Designing a minibinder against peptide deformylase

The target is bacterial peptide deformylase: MAVRAIVVYPHPVLTTPTREVETVDDDLRALVDDMIETMRAERGVGLAANQVGQSVRLMVVDVSAGEDPEALTVLVNPRVVETSGRQNGEEGCLSFPGIFENITRPQRVVVEATRLDGQSVRVEGEDFFARALLHEIDHLDGIVFLQRMSPLKRRLVQRQIRRLEQAGQWPESVMPDATASTEG

The starting minibinder is: MSEEERRIEELIREARREFLRLKREGGDDEEIRERIRELFEEAEARGLPLSELVSRPEFREFMEAIEEGLSPEARSAVQSLIFRLLGLRL

This is the structural model for those sequences.
């Protein structure tokens, strides 16, 4: 129960902007616990709520992969307020199994958000942490990293995914619909 | 310490030594990336579970050396490669 199914491209929940959270309540805290457990089980260092089929503006990041409790970052309603610099490096995504591509991102980011205790927070990230923050915020905006690739590379990756789907080698786009997810 | 733990420790220390050597010898970013890739892939092919590297204190020291020793652009590419090799995704 605590580990949730990852929704994979091209399911539309991944390309639909999430709903802002109005209240940090016990249901949201339970979702955070499940997302952390899901991120750990799937060997992720970031996860957005819509990747587990919940279209709410909530994300978790932990670039220590669980080794440093202080590295766990839980952000409600995050907003990018500043970026600077530039970096290029490979990204993989839990919603695109087996796909890795070079993605250019700002080298540094400042994010404003709400913590689970209801207090405002300002998080500054650099390097891989900035990359992780921006990747997850993109998910919450309905942007998948495919859209950060060059147009040519995007088309090549989309064709690759279609070939894998036709060959039965791409996970089915399994997201519980509203009725299935409430049972889950 | 178990034999597997010793092998993991040795791999991380070798990766750090090779990084420092290539940096000292003026190796460019691609040479560094490819050497790290080779070391980790060879170790994985011999059955070493790369997923367990992240919990080692030696790994933190290695990642700190990467961060301190490379320009922002170069360290981002190397950090991303290492996370990929360890099976960690966003």
């Amino acid at each position: 129960m605590a580990v949730r199914a990852i929704v994979v491209y091209p399911h539309p929940v991944l390309t639909t902007p999430t709903r802002e959270v109005e209240t940090v309540d016990d249901d949201l805290r339970a979702l955070v616990d499940d997302m952390i457990e899901t991120m750990r089980a799937e060997r992720g260092v970031g996860l957005a709520a819509n990747q587990v089929g919940q279209s709410v503006r909530l994300m978790v990041v932990d670039v220590s992969a669980g080794e440093d409790p202080e590295a766990l970052t839980v952000l409600v309603n995050p907003r990018v307020v500043e970026t600077s610099g530039r970096q290029n490096g490979e990204e993989g995504c839990l919603s695109f199994p087996g796909i890795f591509e070079n993605i250019t991102r700002p080298q540094r980011v400042v994010v404003e958000a709400t913590r689970l205790d209801g207090q405002s927070v300002r998080v500054e990230g650099e390097d891989f942490f900035a990359r992780a923050l921006l990747h997850e915020i993109d998910h919450l905006d309905g942007i998948v990293f495919l859209q950060r690739m060059s147009p040519l590379k995007r088309r090549l990756v989309q064709r690759q995914i279609r070939r894998l789907e036709q060959a039965g080698q791409w996970p089915e786009s399994v997201m519980p619909d509203a009725t299935a997810s409430t049972e889950g | 310490m178990s034999e597997e733990e010793r092998r993991i420790e040795e791999l991380i220390r070798e990766a750090r030594r090779e990084f420092l050597r290539l940096k000292r010898e003026g190796g460019d970013d691609e040479e560094i990336r490819e050497r790290i890739r080779e070391l980790f892939e060879e170790a994985e092919a011999r059955g070493l579970p790369l997923s367990e590297l992240v919990s080692r204190p030696e790994f933190r020291e290695f990642m700190e050396a990467i961060e301190e020793g490379l320009s922002p652009e170069a360290r981002s590419a190397v950090q991303s490669l290492i996370f990929r090799l360890l099976g960690l995704r966003l």

All structures and binding outcomes described here are computer predictions, and none has been measured.

1. The first design applies E73L + A77V to the starting sequence, our initial incumbent. Binder Glu73, in a loop, grazes target Arg86, and Ala77, in helix 5, grazes target Asn88. The result is expected to be a weaker binder, and the incumbent stays. Leu73 and Val77 make only glancing contacts, and binder Pro72 loses its packing against target Gln107, although binder Arg89 gains contact with target Gly92. A plausible reading is that the added hydrophobic surface finds nowhere to bury itself along this polar edge.

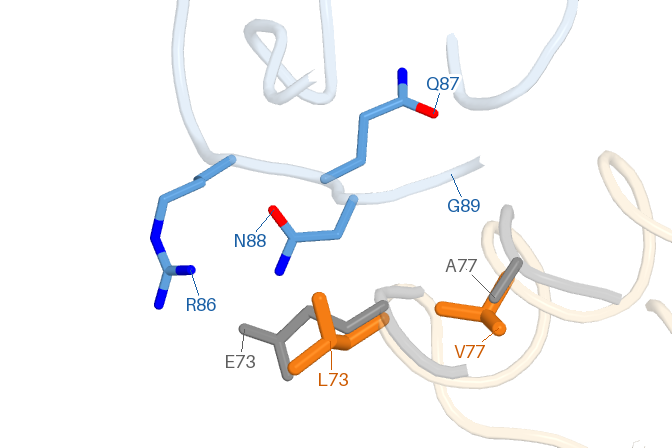
E73L + A77V beside target Arg86, Gln87, Asn88 and Gly89, with old side chains in gray, new ones in orange and target residues in blue. In every panel, a dashed line is a polar contact in that particular model; the discussion ignores those that don't recur across predictions.

2. Next comes A77Q + F83L, both in helix 5. Binder Ala77 lies at the fringe by target Asn88, while Phe83 rests against target Phe128. The pair is predicted to be very harmful and is dropped. No reliable bound arrangement emerges, so there are no new contacts to inspect. Leucine is hydrophobic but lacks a broad aromatic face, which may matter against Phe128, though Gln77 could also contribute.

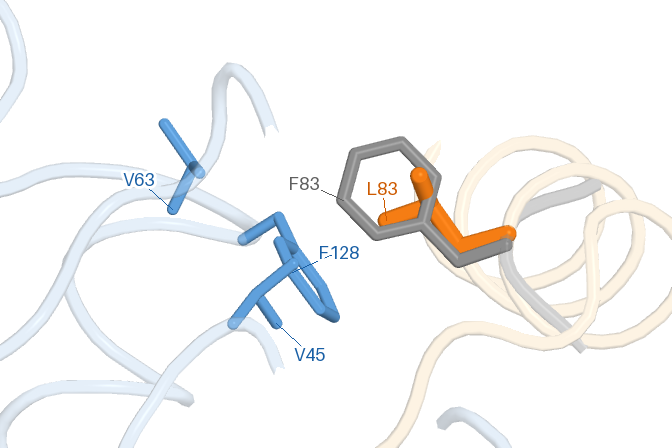
F83L with target Val45, Val63 and Phe128.

3. S76L + Q79M makes two polar residues of helix 5 hydrophobic. Binder Ser76 lies against target Gln87 and hydrogen-bonds to it, and Gln79 just reaches target Asp127 and Phe128. This design is expected to be a much weaker binder, leaving the incumbent in place. Its position on the target is uncertain. Leucine may be too bulky for the space beside Gln87, and methionine gives up glutamine's hydrogen-bonding amide, but the two effects cannot be separated.

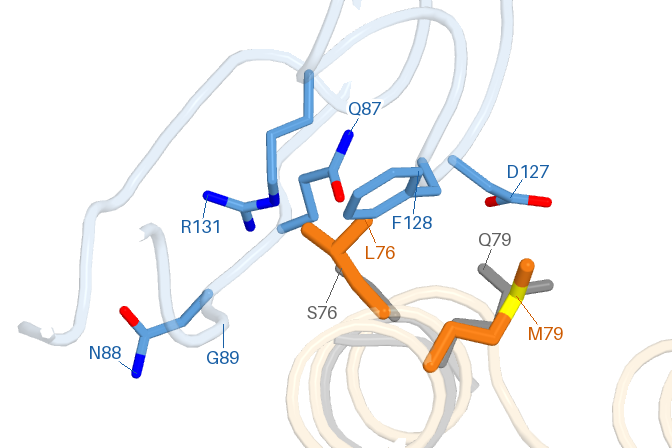
S76L + Q79M laid onto the earlier design's pose, with target Gln87, Asn88, Gly89, Asp127, Phe128 and Arg131.

4. In E73M + L86F, binder Glu73 starts with a faint contact to target Arg86, and Leu86, at the end of helix 5, hydrogen-bonds through its backbone to target Arg43. Together the mutations are predicted to be strongly harmful, and neither is kept. The complex cannot be modelled with confidence. Phenylalanine has the same backbone groups as leucine, so any damage from it would presumably come from fitting the ring. Losing the negative charge near Arg86 is another possibility.

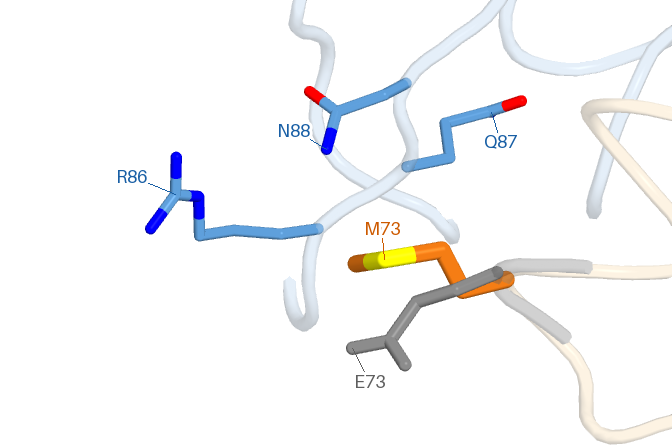
E73M near target Arg86, Gln87 and Asn88.

5. F83V + G87N alters binder Phe83, the partner of target Phe128, and Gly87, which begins the C-terminal tail and brushes target Arg43. A far weaker binder is expected, so the incumbent stands. Val83 still meets Phe128, and Asn87 skims target Arg43 and Phe100. Binder Arg89 gains packing against target Gly92 and Cys93, but binder Val54, Arg75 and Ser80 lose theirs against target Ala65, Asp127 and Gly89, respectively. These scattered losses suggest that the binder sits differently, perhaps because valine is smaller and less suited to a helix, or because the tail needs glycine's flexibility.

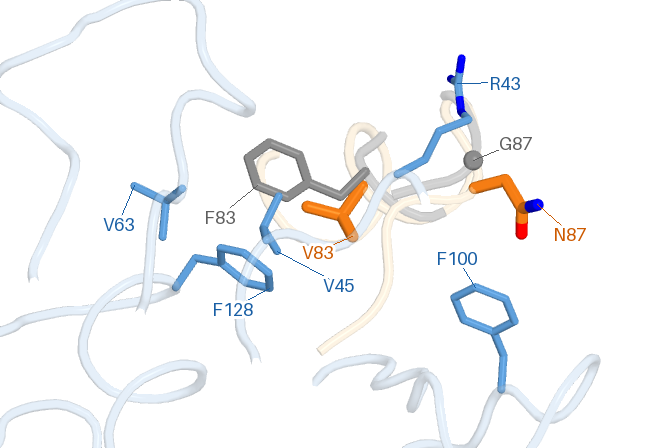
F83V + G87N among target Arg43, Val45, Val63, Phe100 and Phe128.

6. V54I + S55K takes us to helix 3, where binder Val54 contacts target Ala65 and Glu67, and Ser55 also lies against Glu67. The pair is predicted to be helpful, and this design becomes the incumbent. Ile54 touches the target loop from Val63 to Glu67 only lightly, Lys55 keeps the contact with Glu67, and binder Arg89 adds packing against target Gly92. A positive lysine beside a negative glutamate is the likeliest explanation, although no salt bridge appears and neither mutation is tested alone.

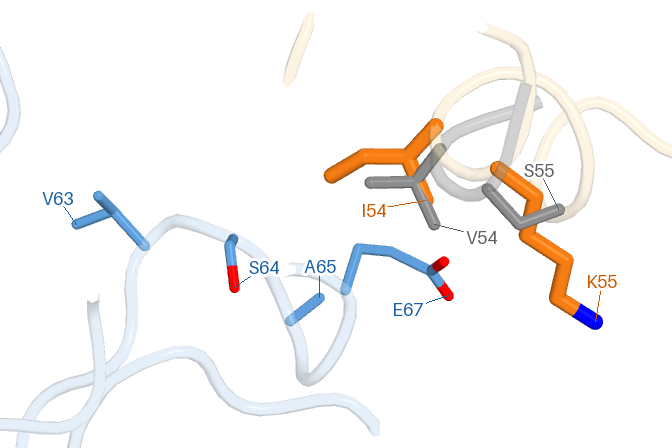
V54I + S55K facing target Val63, Ser64, Ala65 and Glu67.

7. The new incumbent receives A77I + F83G. Binder Ala77 has marginal contact with target Asn88 and Gly89, and Phe83 still leans on target Phe128. This design is expected to be a much weaker binder and is discarded. It has no dependable placement on the target. Glycine removes the side chain altogether and tends to destabilize helices. Three different replacements of Phe83 now accompany large losses, which points to a need for the ring, although each comes with a second mutation.

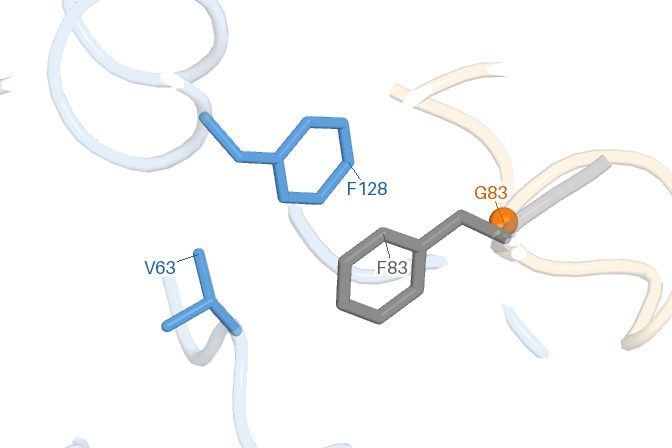
F83G with target Val63 and Phe128.

8. E73Y + L90K pairs binder Glu73, which skirts target Arg86 and Asn88, with the binder's last residue. Leu90 nestles among target Glu91, Phe128, Arg131, Ala132 and His135, while its backbone hydrogen-bonds to those of target Gly92 and Leu94. The mutations are predicted to be severely harmful, and the incumbent remains. No convincing complex results. Burying a lysine charge in a pocket that holds leucine, close to Arg131, is probably costly, though Tyr73 may share the blame.

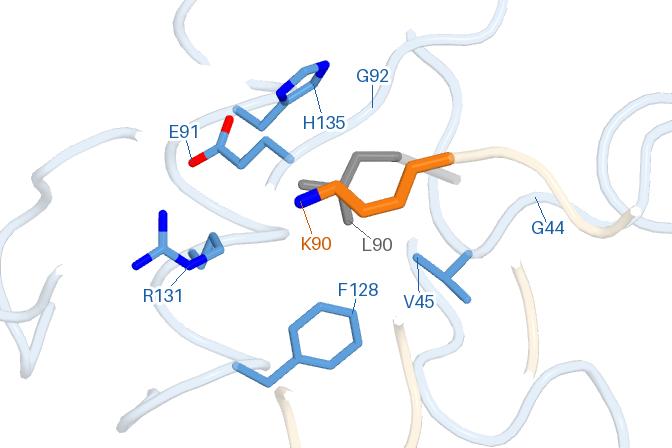
L90K among target Gly44, Val45, Glu91, Gly92, Phe128, Arg131 and His135.

9. S76G + R84S shortens two residues in helix 5. In the incumbent, Ser76 hydrogen-bonds to target Gln87 and Arg131, while Arg84 forms a salt bridge with target Glu90 and lies against target Phe100. The design is expected to be a stronger binder and takes over as incumbent. Gly76 only grazes target Gln87 and Asp127, whereas Ser84 hydrogen-bonds to Glu90 and retains contact with Phe100. New salt bridges join binder Arg37 to target Glu90 and binder Arg75 to target Glu126. Binder Gln79 gains a hydrogen bond to the backbone of target Phe128, and binder Glu67 no longer sits near the like charge of target Asp127. The smaller residues may let the binder settle into a better overall fit, repaying the local bonds they give up.

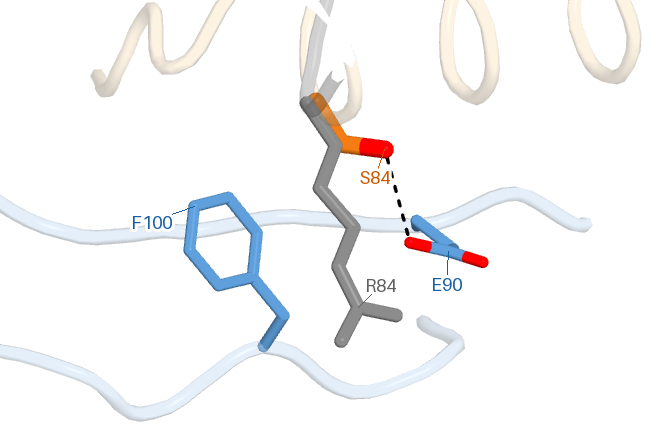
R84S beside target Glu90 and Phe100.

10. E73Q + L86D removes a negative charge at binder Glu73, in light contact with target Arg86, and introduces one at Leu86, whose backbone bonds to target Arg43. The combination is predicted to be very harmful and is not carried forward. Its bound geometry is unresolved. Although aspartate could in principle pair with Arg43, it is a poorer helix former than leucine and sacrifices hydrophobic surface. As in design 4, the mutation at position 73 clouds the attribution.

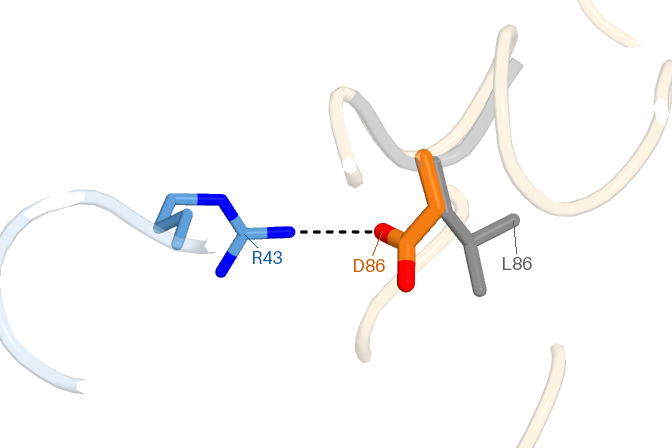
L86D next to target Arg43.

11. R37K + L90M changes binder Arg37, which reaches from helix 2 to form a salt bridge with target Glu90, and Leu90, in the pocket by target Phe128 and His135. These mutations are predicted to be harmless but bring no clear gain, so the incumbent holds. Lys37 has no persistent target contact, while Met90 reproduces leucine's packing and backbone hydrogen bonds. The pocket apparently accepts another hydrophobic side chain of similar size, and the Arg37 salt bridge seems dispensable, unless methionine offsets its loss.

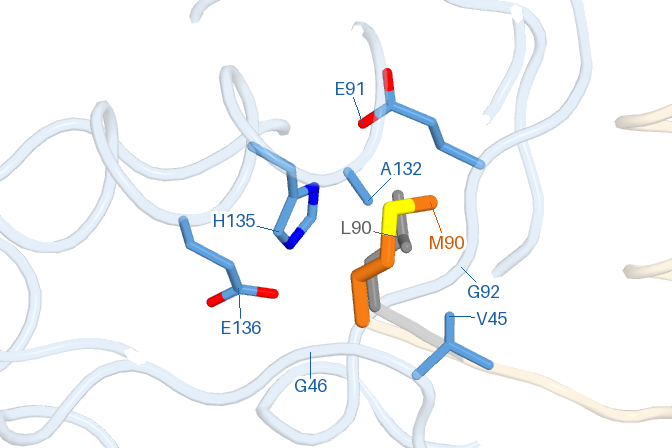
L90M among target Val45, Gly46, Glu91, Gly92, Ala132, His135 and Glu136.

12. G87L + R89N lies wholly in the tail. Binder Gly87 brushes target Arg43, and Arg89 makes backbone-to-backbone hydrogen bonds with target Arg43 and Val45 while lying along Gly92, Cys93, Leu94 and Phe100. A much weaker binder is expected, and the design is set aside. It cannot be placed reliably on the target. Asparagine is probably too short to cover the surface that arginine spans, and leucine may restrict the turn out of helix 5, consistent with the loss when Gly87 changes in design 5.

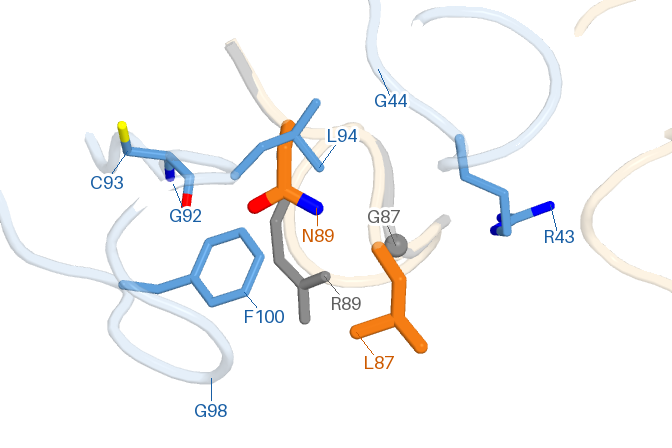
G87L + R89N with target Arg43, Gly44, Gly92, Cys93, Leu94, Gly98 and Phe100.

13. In S51R + A77S, binder Ser51 of helix 3 starts just within reach of target Arg43, and Ala77 just within reach of target Asn88 and Gly89. Predicted binding is essentially unchanged, and the incumbent is retained. Arg51 presses against Arg43, bringing two positive charges together, while Ser77 hydrogen-bonds to the backbone of Asn88. Repulsion may cancel the added contacts, or both changes may simply matter little.

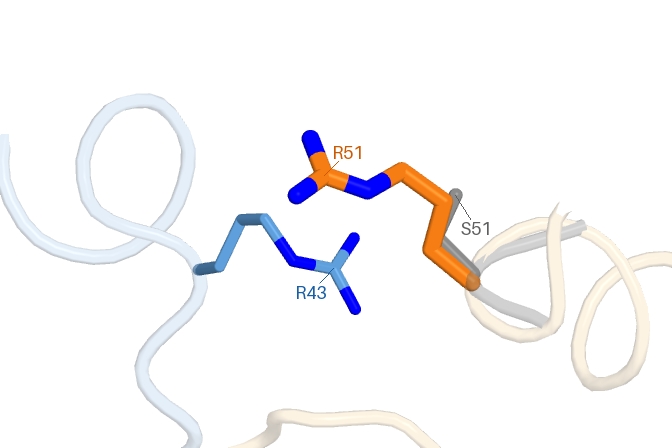
S51R beside target Arg43.

14. S71P + S80A involves binder Ser71, a loop residue with no lasting target contact, and Ser80 in helix 5, which sits against target Gly89 and Glu90 and hydrogen-bonds to target Arg131. The pair is predicted to be harmless, without displacing the incumbent. Pro71 also stays off the interface. Ala80 loses the hydrogen bond but keeps the packing and adds target Phe128, suggesting that a close fit matters more here than the hydroxyl group.

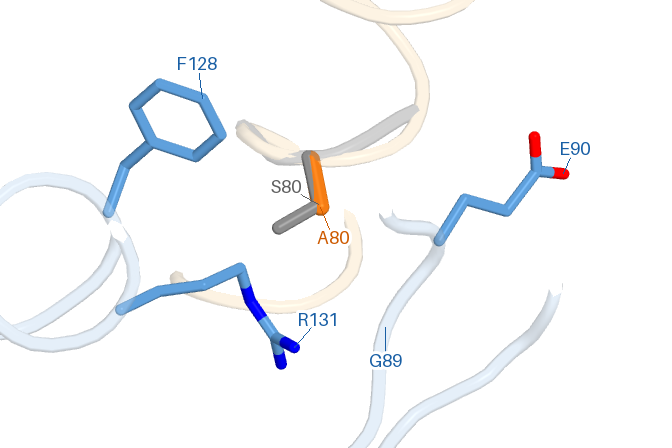
S80A with target Gly89, Glu90, Phe128 and Arg131.

15. L86M + L88F replaces binder Leu86, bonded through its backbone to target Arg43, and Leu88, which rests on target Arg43 and Val45. The design is expected to bind about as well as the incumbent and is not adopted. Met86 loses the hydrogen bond and merely skims Arg43, while Phe88 keeps leucine's contacts and extends to target Ala65. Both positions seem to tolerate these hydrophobic substitutes, though a gain at one could hide a loss at the other.

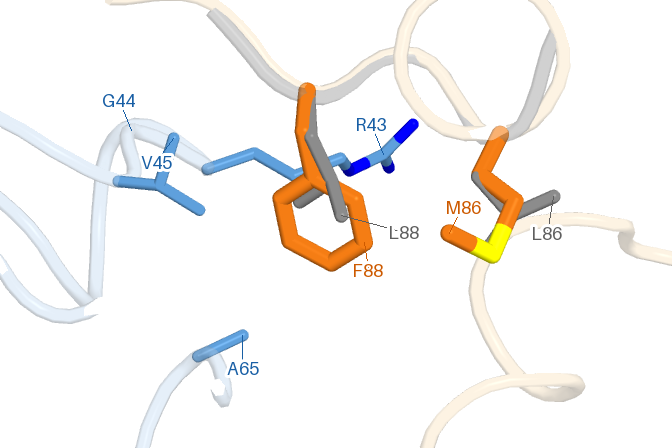
L86M + L88F near target Arg43, Gly44, Val45 and Ala65.

The best design overall is design 9, which carries V54I + S55K + S76G + R84S. It is expected to be a stronger binder than the start, and its interface is modelled with confidence.

Its sequence is: MSEEERRIEELIREARREFLRLKREGGDDEEIRERIRELFEEAEARGLPLSELIKRPEFREFMEAIEEGLSPEARGAVQSLIFSLLGLRL

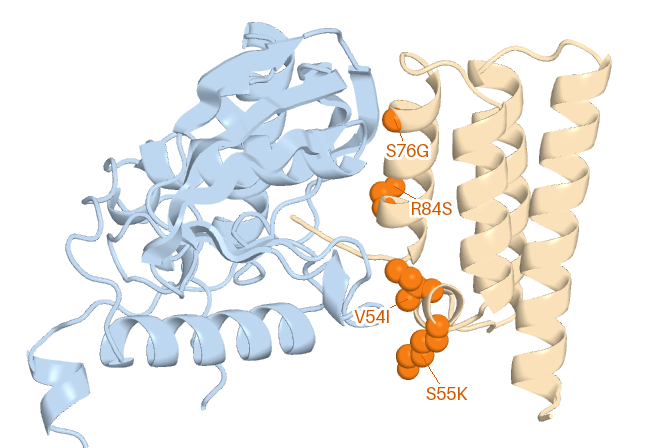
The whole final complex, with the target in pale blue, the binder in pale orange and side chains that differ from the start as orange spheres.

For this target, the predictions favor a binder anchored by helix 5 and the tail that follows it. The tail hydrogen-bonds to the target's backbone and presents leucine or phenylalanine at position 88, a long arginine at 89, and leucine or methionine at 90. In the helix, they favor an aromatic Phe83 against target Phe128, Gln79 bonding to that residue's backbone, and small residues at 76, 77, 80 and 84. Around this core they favor positive charges facing the target's acids: binder Lys55, introduced with Ile54, near target Glu67, and binder Arg75 near target Glu126 and Asp127.

Because every mutation comes paired with another, the cautions are inferences. The predictions argue against shrinking binder Phe83 or Arg89, putting lysine at 90, placing aspartate or phenylalanine at 86, and adding bulky side chains at 76 or 77. They also favor keeping binder Glu73 and Gly87, since every design that replaces either is expected to be a weaker binder.